Side-chain replacements in a minibinder against a Streptomyces finlayi membrane protein

The target was a membrane protein from Streptomyces finlayi, possibly a single domain of it.

Target sequence: MPVVLTVFITALQAALWGYARNLAQSAAREGVTAGRMYGAGPGAGAAQARSVLKRRAGTNLTGHAVSTAGSSPNLIRITVTGRAQSLVPGIPDWPVTAQASGEVERWTVPQ

Starting binder: SMLAIVKALKKPVRNLARQAKSEGERQLLEEIHEIARSFAAIMRQMAIDEGDPELEEIAEEAEEMVEETEAALN

Predicted structure:
């Protein structure tokens, strides 16, 4: 009896956690896409990631933050952190971390 | 109680059903729908087998979650 309820809650929790992780990953990747554009940079990437999170996180990913640590002039690295909602009373919300990186695009310049 | 736990889960499930707009959110809702269907089927069968009024109520609550998620997916 209690086993069936436990499996049900665990499956629901896993689905919520998986979604929160995927959302964080999507935000990180969109941030890299924006930041890797010629002339944009890590700050623009972080702004795009934060915009994605503001639009989509809701209650599914809370306490979210965006970091550009590890970026360089030729590499955009975006890390998104946050917490997935716990359905179990007494257990804290689950930490979520996602990271993406990409090389800065180069444009062909006139010679 | 188990019934109280199941009732407490309806609100998060309903909120997800109402807010699911993006492809990713709708895929999450599909997963939740399948999980709810499995749970409702098991609880309905147990309610029938045992005749327990609490299991009957749990089965009804689970079936409502199935209906709400199905409606949101249409």
């Amino acid at each position: 009896m209690p086993v069936v309820l436990t499996v049900f809650i665990t499956a629901l929790q896993a689905a919520l956690w998986g979604y929160a992780r995927n959302l964080a990953q999507s935000a990180a990747r969109e941030g890299v896409t924006a930041g890797r554009m010629y002339g944009a940079g890590p700050g623009a990437g972080a702004a795009q990631a934060r915009s994605v999170l503001k639009r989509r996180a809701g209650t599914n990913l809370t306490g979210h933050a965006v970091s550009t640590a590890g970026s360089s002039p030729n590499l955009i690295r975006i890390t998104v952190t946050g917490r997935a909602q716990s359905l179990v009373p007494g257990i804290p919300d689950w930490p979520v971390t996602a990271q993406a990186s990409g090389e800065v695009e180069r444009w062909t310049v006139p010679q | 109680s188990m019934l109280a736990i199941v009732k407490a889960l309806k609100k998060p499930v309903r909120n997800l059903a109402r807010q699911a707009k993006s492809e990713g959110e709708r895929q999450l809702l599909e997963e939740i729908h399948e999980i709810a269907r499995s749970f409702a089927a098991i609880m309905r069968q147990m309610a029938i087998d045992e005749g327990d009024p609490e299991l009957e109520e749990i089965a009804e609550e689970a079936e409502e979650m199935v209906e709400e998620t199905e409606a949101a997916l249409n």

All structures and outcomes below were computed, and none was tested experimentally.

The first design carried Glu31Ala in the binder's second helix, where the glutamate grazed target Ala15. Predicted binding fell sharply, and no reliable pose emerged. So faint a contact did not explain the loss.

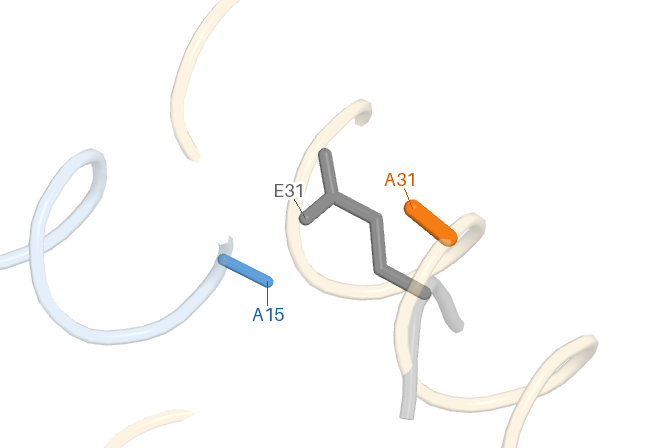
Glu31Ala near target Ala15, with the old side chain gray, the new one orange and target residues blue. Throughout, dashed lines are the polar contacts of just the one model drawn; the discussion ignores those that don't recur across predictions.

Glu25Asn shortened a binder loop residue that lay against target Tyr19. This too gave a large predicted loss and no dependable pose. The starting arrangement may have needed glutamate's reach or charge.

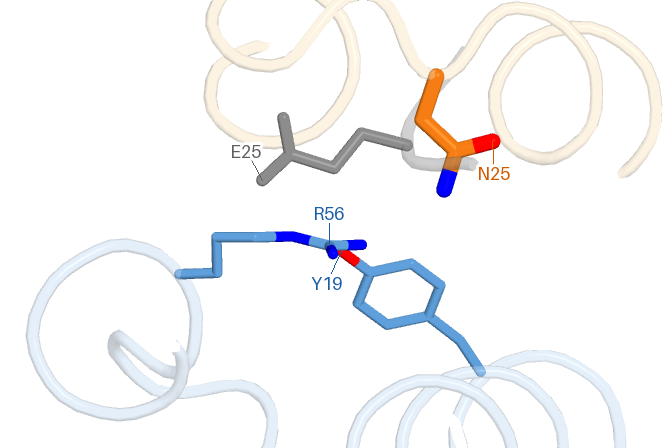
Glu25Asn with target Tyr19 and Arg56.

Pro12Met/Glu25Tyr/Ile35Phe altered the residues touching, respectively, target Leu87, Tyr19 and the patch of Phe8, Ala11 and Leu12. The design was predicted to bind far more weakly and could not be placed reliably. The larger side chains may have crowded the interface.

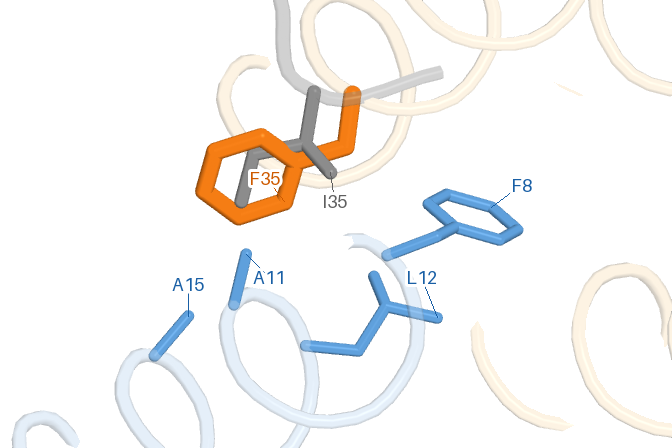
Ile35Phe with target Phe8, Ala11, Leu12 and Ala15.

Ile5Gln put a polar residue in the first helix, where isoleucine met target Leu5. Computed binding went up, making this design the incumbent. Gln5 lay against target Ile9 and Pro89, while binder Pro12 left target Leu87 for Leu16 and formed a backbone hydrogen bond to Asn60. Glutamine's flexibility may have let the helix settle differently.

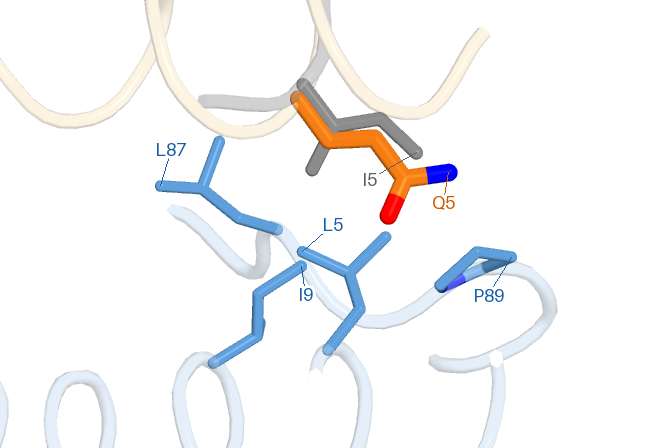
Ile5Gln with target Leu5, Ile9, Leu87 and Pro89.

Next came Leu9Met/Glu25Asn/Ala36Val. In the incumbent, Leu9 contacted target Phe8, Ile9, Leu12 and Leu87, Glu25 met Tyr19 and formed a salt bridge with Arg56, and Ala36 brushed Phe8. The result was a predicted loss. The pose shifted, with Val36 resting on target Phe8 and Asn25 hydrogen-bonding to Tyr19. Met9 kept only target Phe8 and Ile9, and the salt bridge disappeared, which together may have outweighed the new contacts.

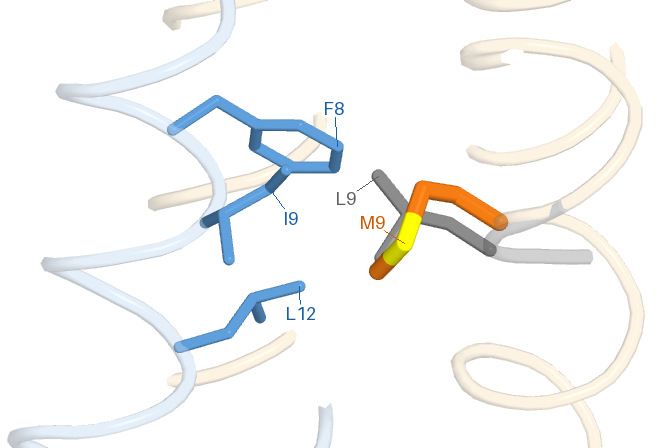
Leu9Met with target Phe8, Ile9 and Leu12.

Lys11His/Pro12Ser/Met46Glu involved residues lying on target Thr59, Leu16 and Met1, respectively. Predicted binding was essentially unchanged, and the incumbent stayed. Each new side chain kept its partner. The backbone bond to target Asn60 was lost, perhaps offset by a new hydrogen bond from binder Gln5 to the target's Leu87 backbone.

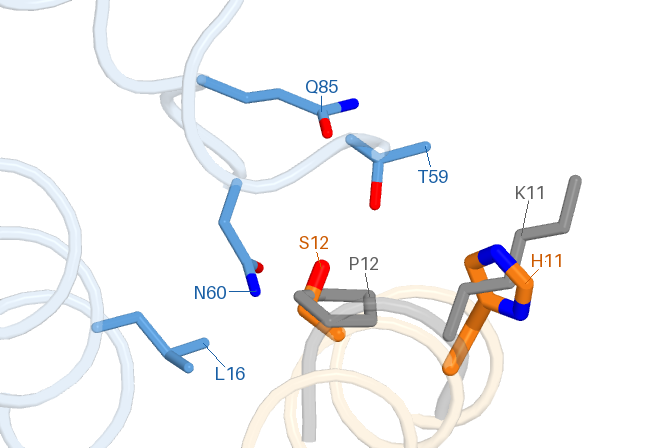
Pro12Ser and Lys11His with target Leu16, Thr59, Asn60 and Gln85.

Gln5Met/Glu25Leu/Met46Arg changed the residues facing target Ile9 and Pro89, Tyr19 and Arg56, and Met1, in that order. Computed binding dropped steeply, leaving no credible pose. Leucine could not keep the salt bridge, but its share of the loss was unresolved.

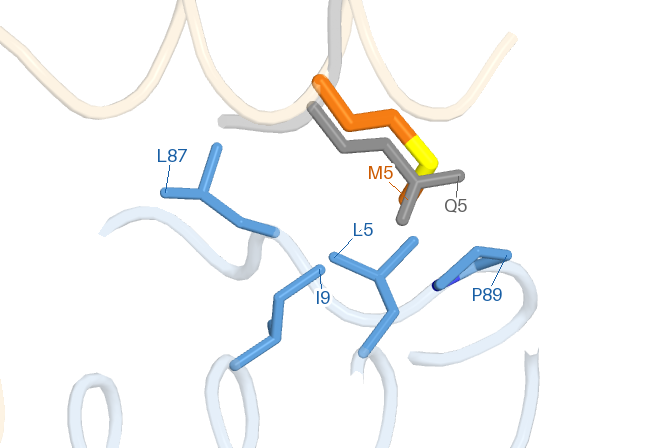
Gln5Met with target Leu5, Ile9, Leu87 and Pro89.

Pro12Leu/Asn15Gly/Leu16Ile lay entirely in the first helix. Pro12 had contacted target Leu16 and Asn60, Asn15 had skimmed Tyr19, Gly58 and Asn60, and binder Leu16 had rested on Tyr19. Much weaker binding was predicted, with no settled pose. Glycine and β-branched isoleucine favor helices less than the residues they replaced and may have loosened this one.

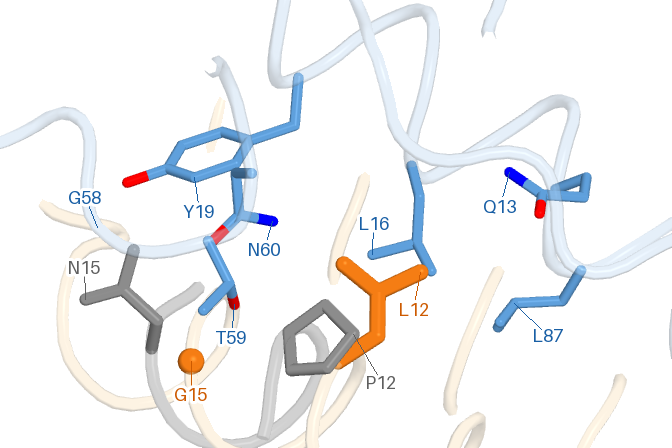
Pro12Leu and Asn15Gly with target Leu16, Tyr19, Gly58, Thr59, Asn60 and Leu87.

In Met2Lys/Val13Ile/Glu31Met, the original methionine covered target Met1 and Leu5, the valine touched Leu12 and Leu16, and the glutamate had no stable partner. Computed binding went down. Lys2 kept only target Leu5, Ile13 kept only Leu16, and Met31 scarcely reached Ala15. Binder Leu9 and Met65 also lost target Phe8, suggesting poorer hydrophobic packing overall.

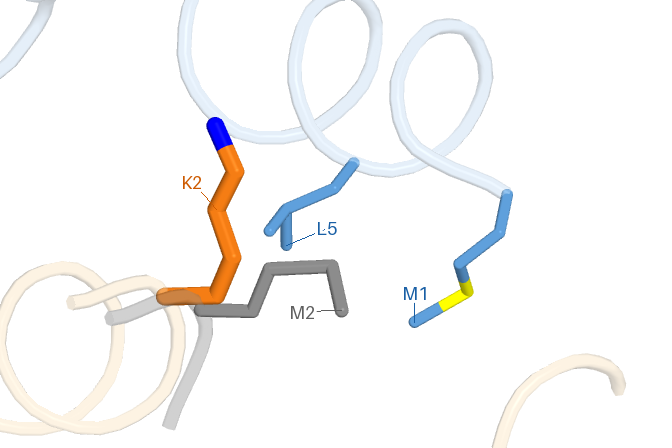
Met2Lys with target Met1 and Leu5.

Leu9Met was then made alone, at the leucine contacting target Phe8, Ile9, Leu12 and Leu87. It was predicted to bind more weakly. Methionine kept those partners, but binder Val13 lost target Leu16 and binder Met65 lost target Leu12. The unbranched chain may have disturbed neighboring packing.

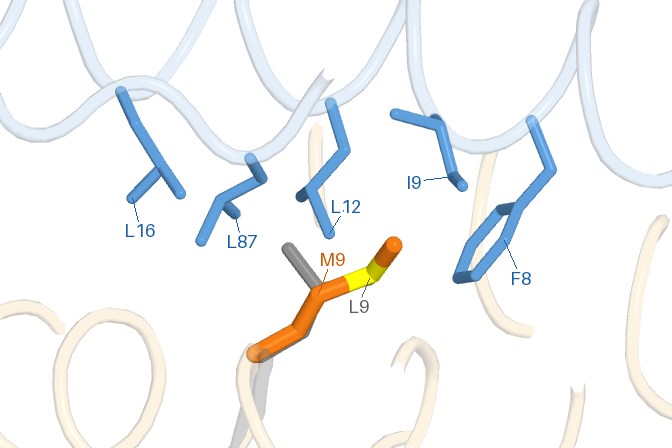
Leu9Met with target Phe8, Ile9, Leu12, Leu16 and Leu87.

Met2Ala/Pro12Leu/Ala36Val replaced the methionine on target Met1 and Leu5, the proline at Leu16 and Asn60, and the alanine close to Phe8. A predicted gain made this the new incumbent. In a shifted pose, binder Leu12 met target Leu87, Val36 met Phe8, and Ala2 kept only glancing contacts. Removing a mid-helix proline and filling space beside target Phe8 could both have helped, although each replacement had also appeared in a losing combination.

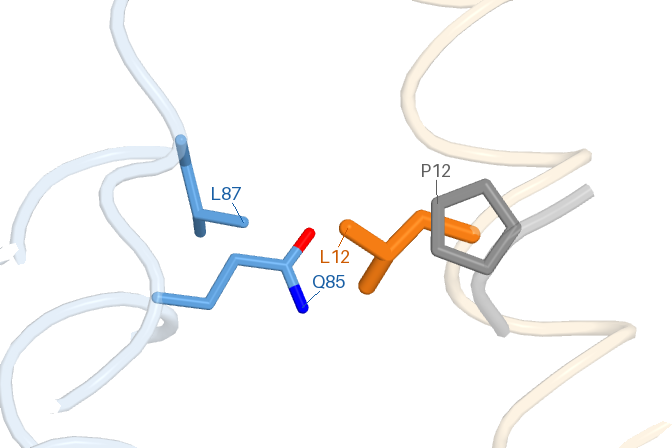
Pro12Leu with target Gln85 and Leu87.

Leu9Ala/Leu16Ile/Leu55Val changed leucines that touched target Phe8, Ile9 and Leu87 (position 9), grazed Leu16 and Asn60 (position 16), and met Met1 (position 55). Computed binding held about level, so the incumbent remained. The pose moved again, with Ala9 keeping only target Phe8 and Val55 hardly reaching Met1. New contacts from Ile16 to target Tyr19 and Asn60 may have compensated.

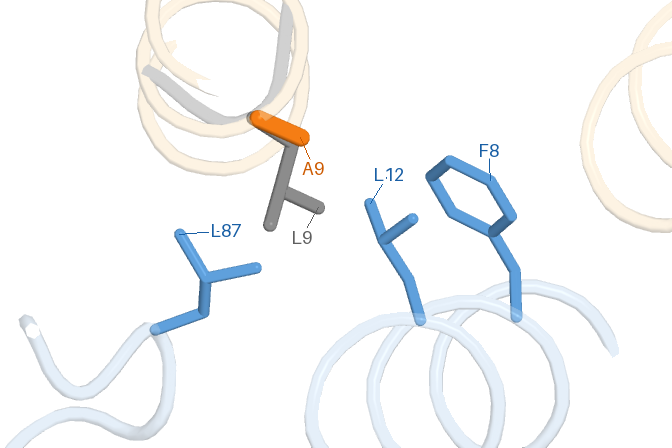
Leu9Ala with target Phe8, Leu12 and Leu87.

Before Glu25Lys/Leu28Phe/Ile58Val, the glutamate lightly touched target Tyr19 and Asn60, the leucine lay across Ala15, Leu16 and Tyr19, and the isoleucine met Met1. Predicted binding declined, even though Lys25 hydrogen-bonded to target Asn60 and the backbone of Arg56 and Ala57. Phe28 and Val58 kept their partners, but binder Ile32 lost target Leu12, possibly because the bulkier ring displaced the second helix.

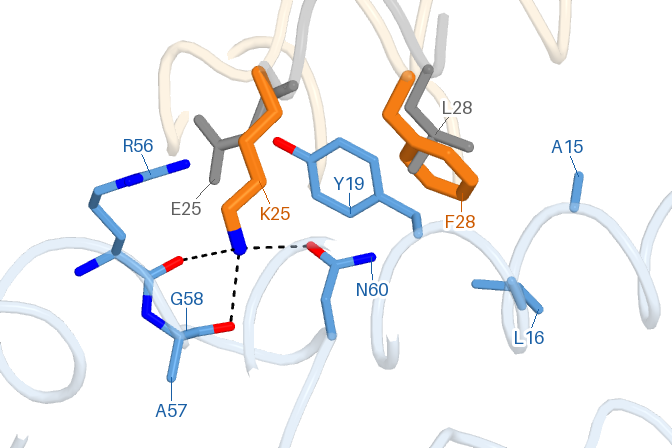
Leu28Phe and Glu25Lys with target Ala15, Leu16, Tyr19, Arg56, Ala57 and Asn60.

Ala8Val/Ala20Gln/Glu25Asn replaced two alanines without lasting target contacts and the glutamate that skimmed target Tyr19 and Asn60. This design was predicted to bind more tightly and became the incumbent. Gln20 hydrogen-bonded to target Asn60, Asn25 lay against Tyr19 and hydrogen-bonded to it, and Val8 still had no steady partner. The amides plausibly suited this polar edge. Given its earlier losses, Glu25Asn seemed to depend on the surrounding residues and pose.

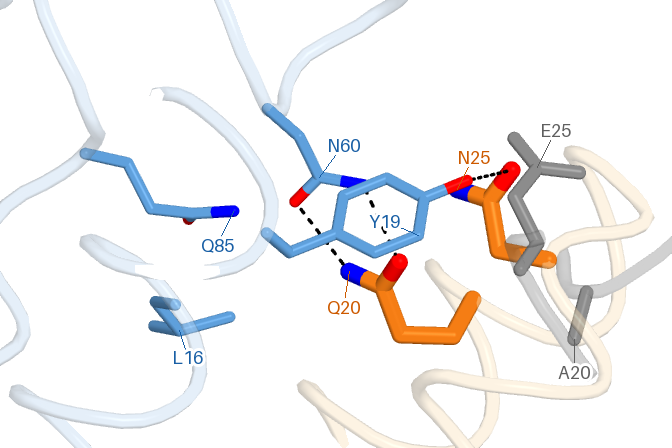
Glu25Asn and Ala20Gln with target Leu16, Tyr19, Asn60 and Gln85.

Ala2Val/Leu16Ser/Phe39Trp changed an alanine near target Met1, a leucine on target Leu16, and the phenylalanine spanning Val4, Leu5 and Phe8. A large predicted loss followed. Val2 reached target Met1, but Ser16 made only faint contacts and Trp39 lost Val4. Serine probably left hydrophobic surface uncovered, and tryptophan may have fitted poorly.

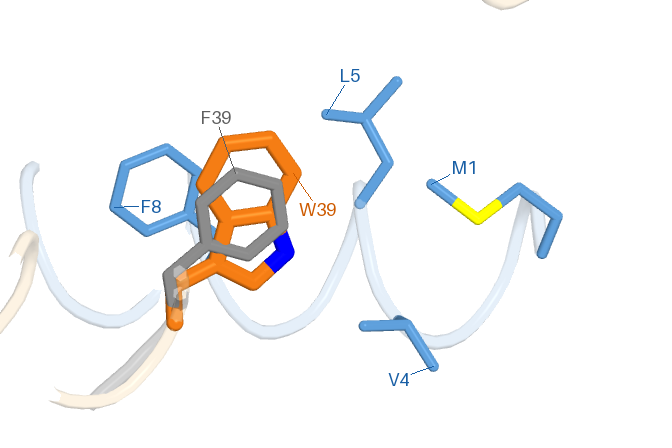
Phe39Trp with target Met1, Val4, Leu5 and Phe8.

For Leu9Lys/Gln20Ser/Glu23Leu, the incumbent's leucine touched target Phe8, its glutamine bonded to Asn60, and its glutamate lay on Gly58 and Thr59, hydrogen-bonding to the latter's side chain and backbone. Computed binding fell far. Lys9 moved to target Ile9, Ser20 had no stable contact, and Leu23 only brushed Arg56 and Asn60. Binder Gln19 also lost its bond to target Gln85. Breaking this polar network and bringing charge to a nonpolar surface were both likely costs.

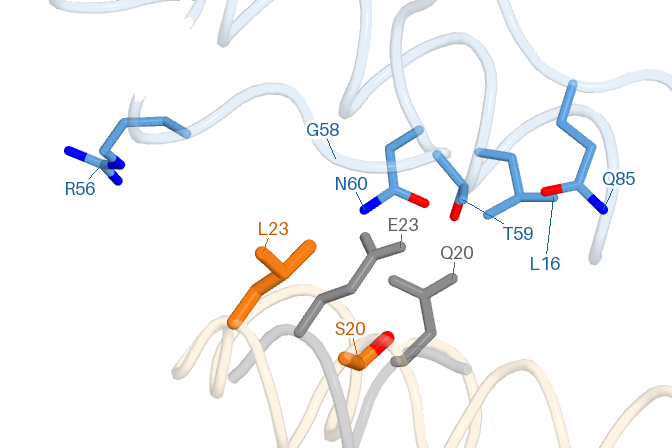
Glu23Leu and Gln20Ser with target Arg56, Gly58, Thr59, Asn60 and Gln85.

Ala2Pro/Leu16Lys/Glu31Gly replaced residues that grazed target Met1, rested on Leu16 and touched Ala15, respectively. Weaker binding was predicted. Pro2 met target Met1, and Lys16 kept target Leu16 while hydrogen-bonding to Thr59, Asn60 and Gln85. However, Gly31 lost its contact, and binder Leu12 and Val13 lost target Leu87 and Phe8. Reduced packing and a glycine within a helix may have outweighed the added bonds.

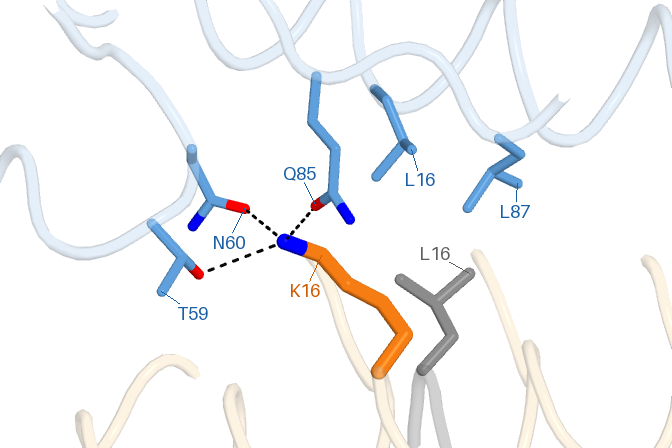
Leu16Lys with target Leu16, Thr59, Asn60, Gln85 and Leu87.

The best design overall carried Met2Ala/Ile5Gln/Ala8Val/Pro12Leu/Ala20Gln/Glu25Asn/Ala36Val. It was predicted to bind far more tightly than the starting binder, with a confidently modelled interface.

Final binder: SALAQVKVLKKLVRNLARQQKSEGNRQLLEEIHEIVRSFAAIMRQMAIDEGDPELEEIAEEAEEMVEETEAALN

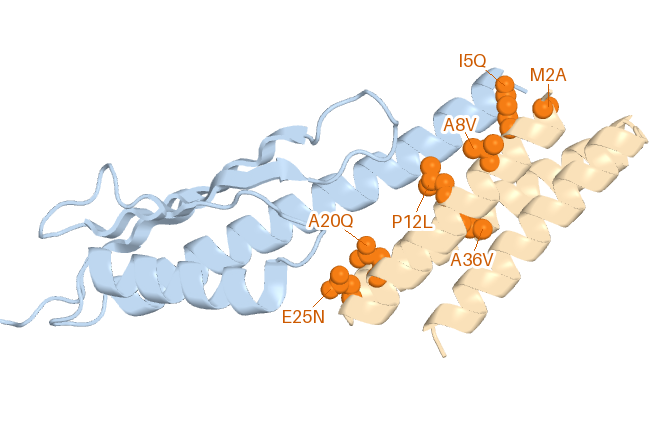
The final complex, with the target pale blue, the binder pale orange and side chains differing from the start as orange spheres.

The predictions favored hydrophobic coverage of the target helix running from Val4 to Tyr19. Target Phe8 was central, surrounded by binder Leu9, Val13, Ile35, Val36, Phe39 and Met65. Binder Phe39, Ile42 and Met43 covered target Val4, while Leu16, Leu28 and Ile32 covered the stretch from target Leu12 to Tyr19, and binder Leu12 met target Leu87. At the edges, the predictions favored polar side chains: glutamine at binder position 5, the only gain traced to a single replacement, and hydrogen-bonding Gln19, Gln20, Glu23 and Asn25 facing target Thr59, Asn60, Gln85 and Tyr19.

The predictions disfavored methionine at binder position 9 and, in the starting binder, alanine at 31 or asparagine at 25 alone. Combinations with larger aromatics at 28, 35 or 39, lysine at 9 or 16, serine at 16, glycine within a helix, or loss of the hydrogen bonds at 20 and 23 also lowered computed binding, though individual contributions were not separated. Extra hydrogen bonds did not reliably compensate for lost hydrophobic packing.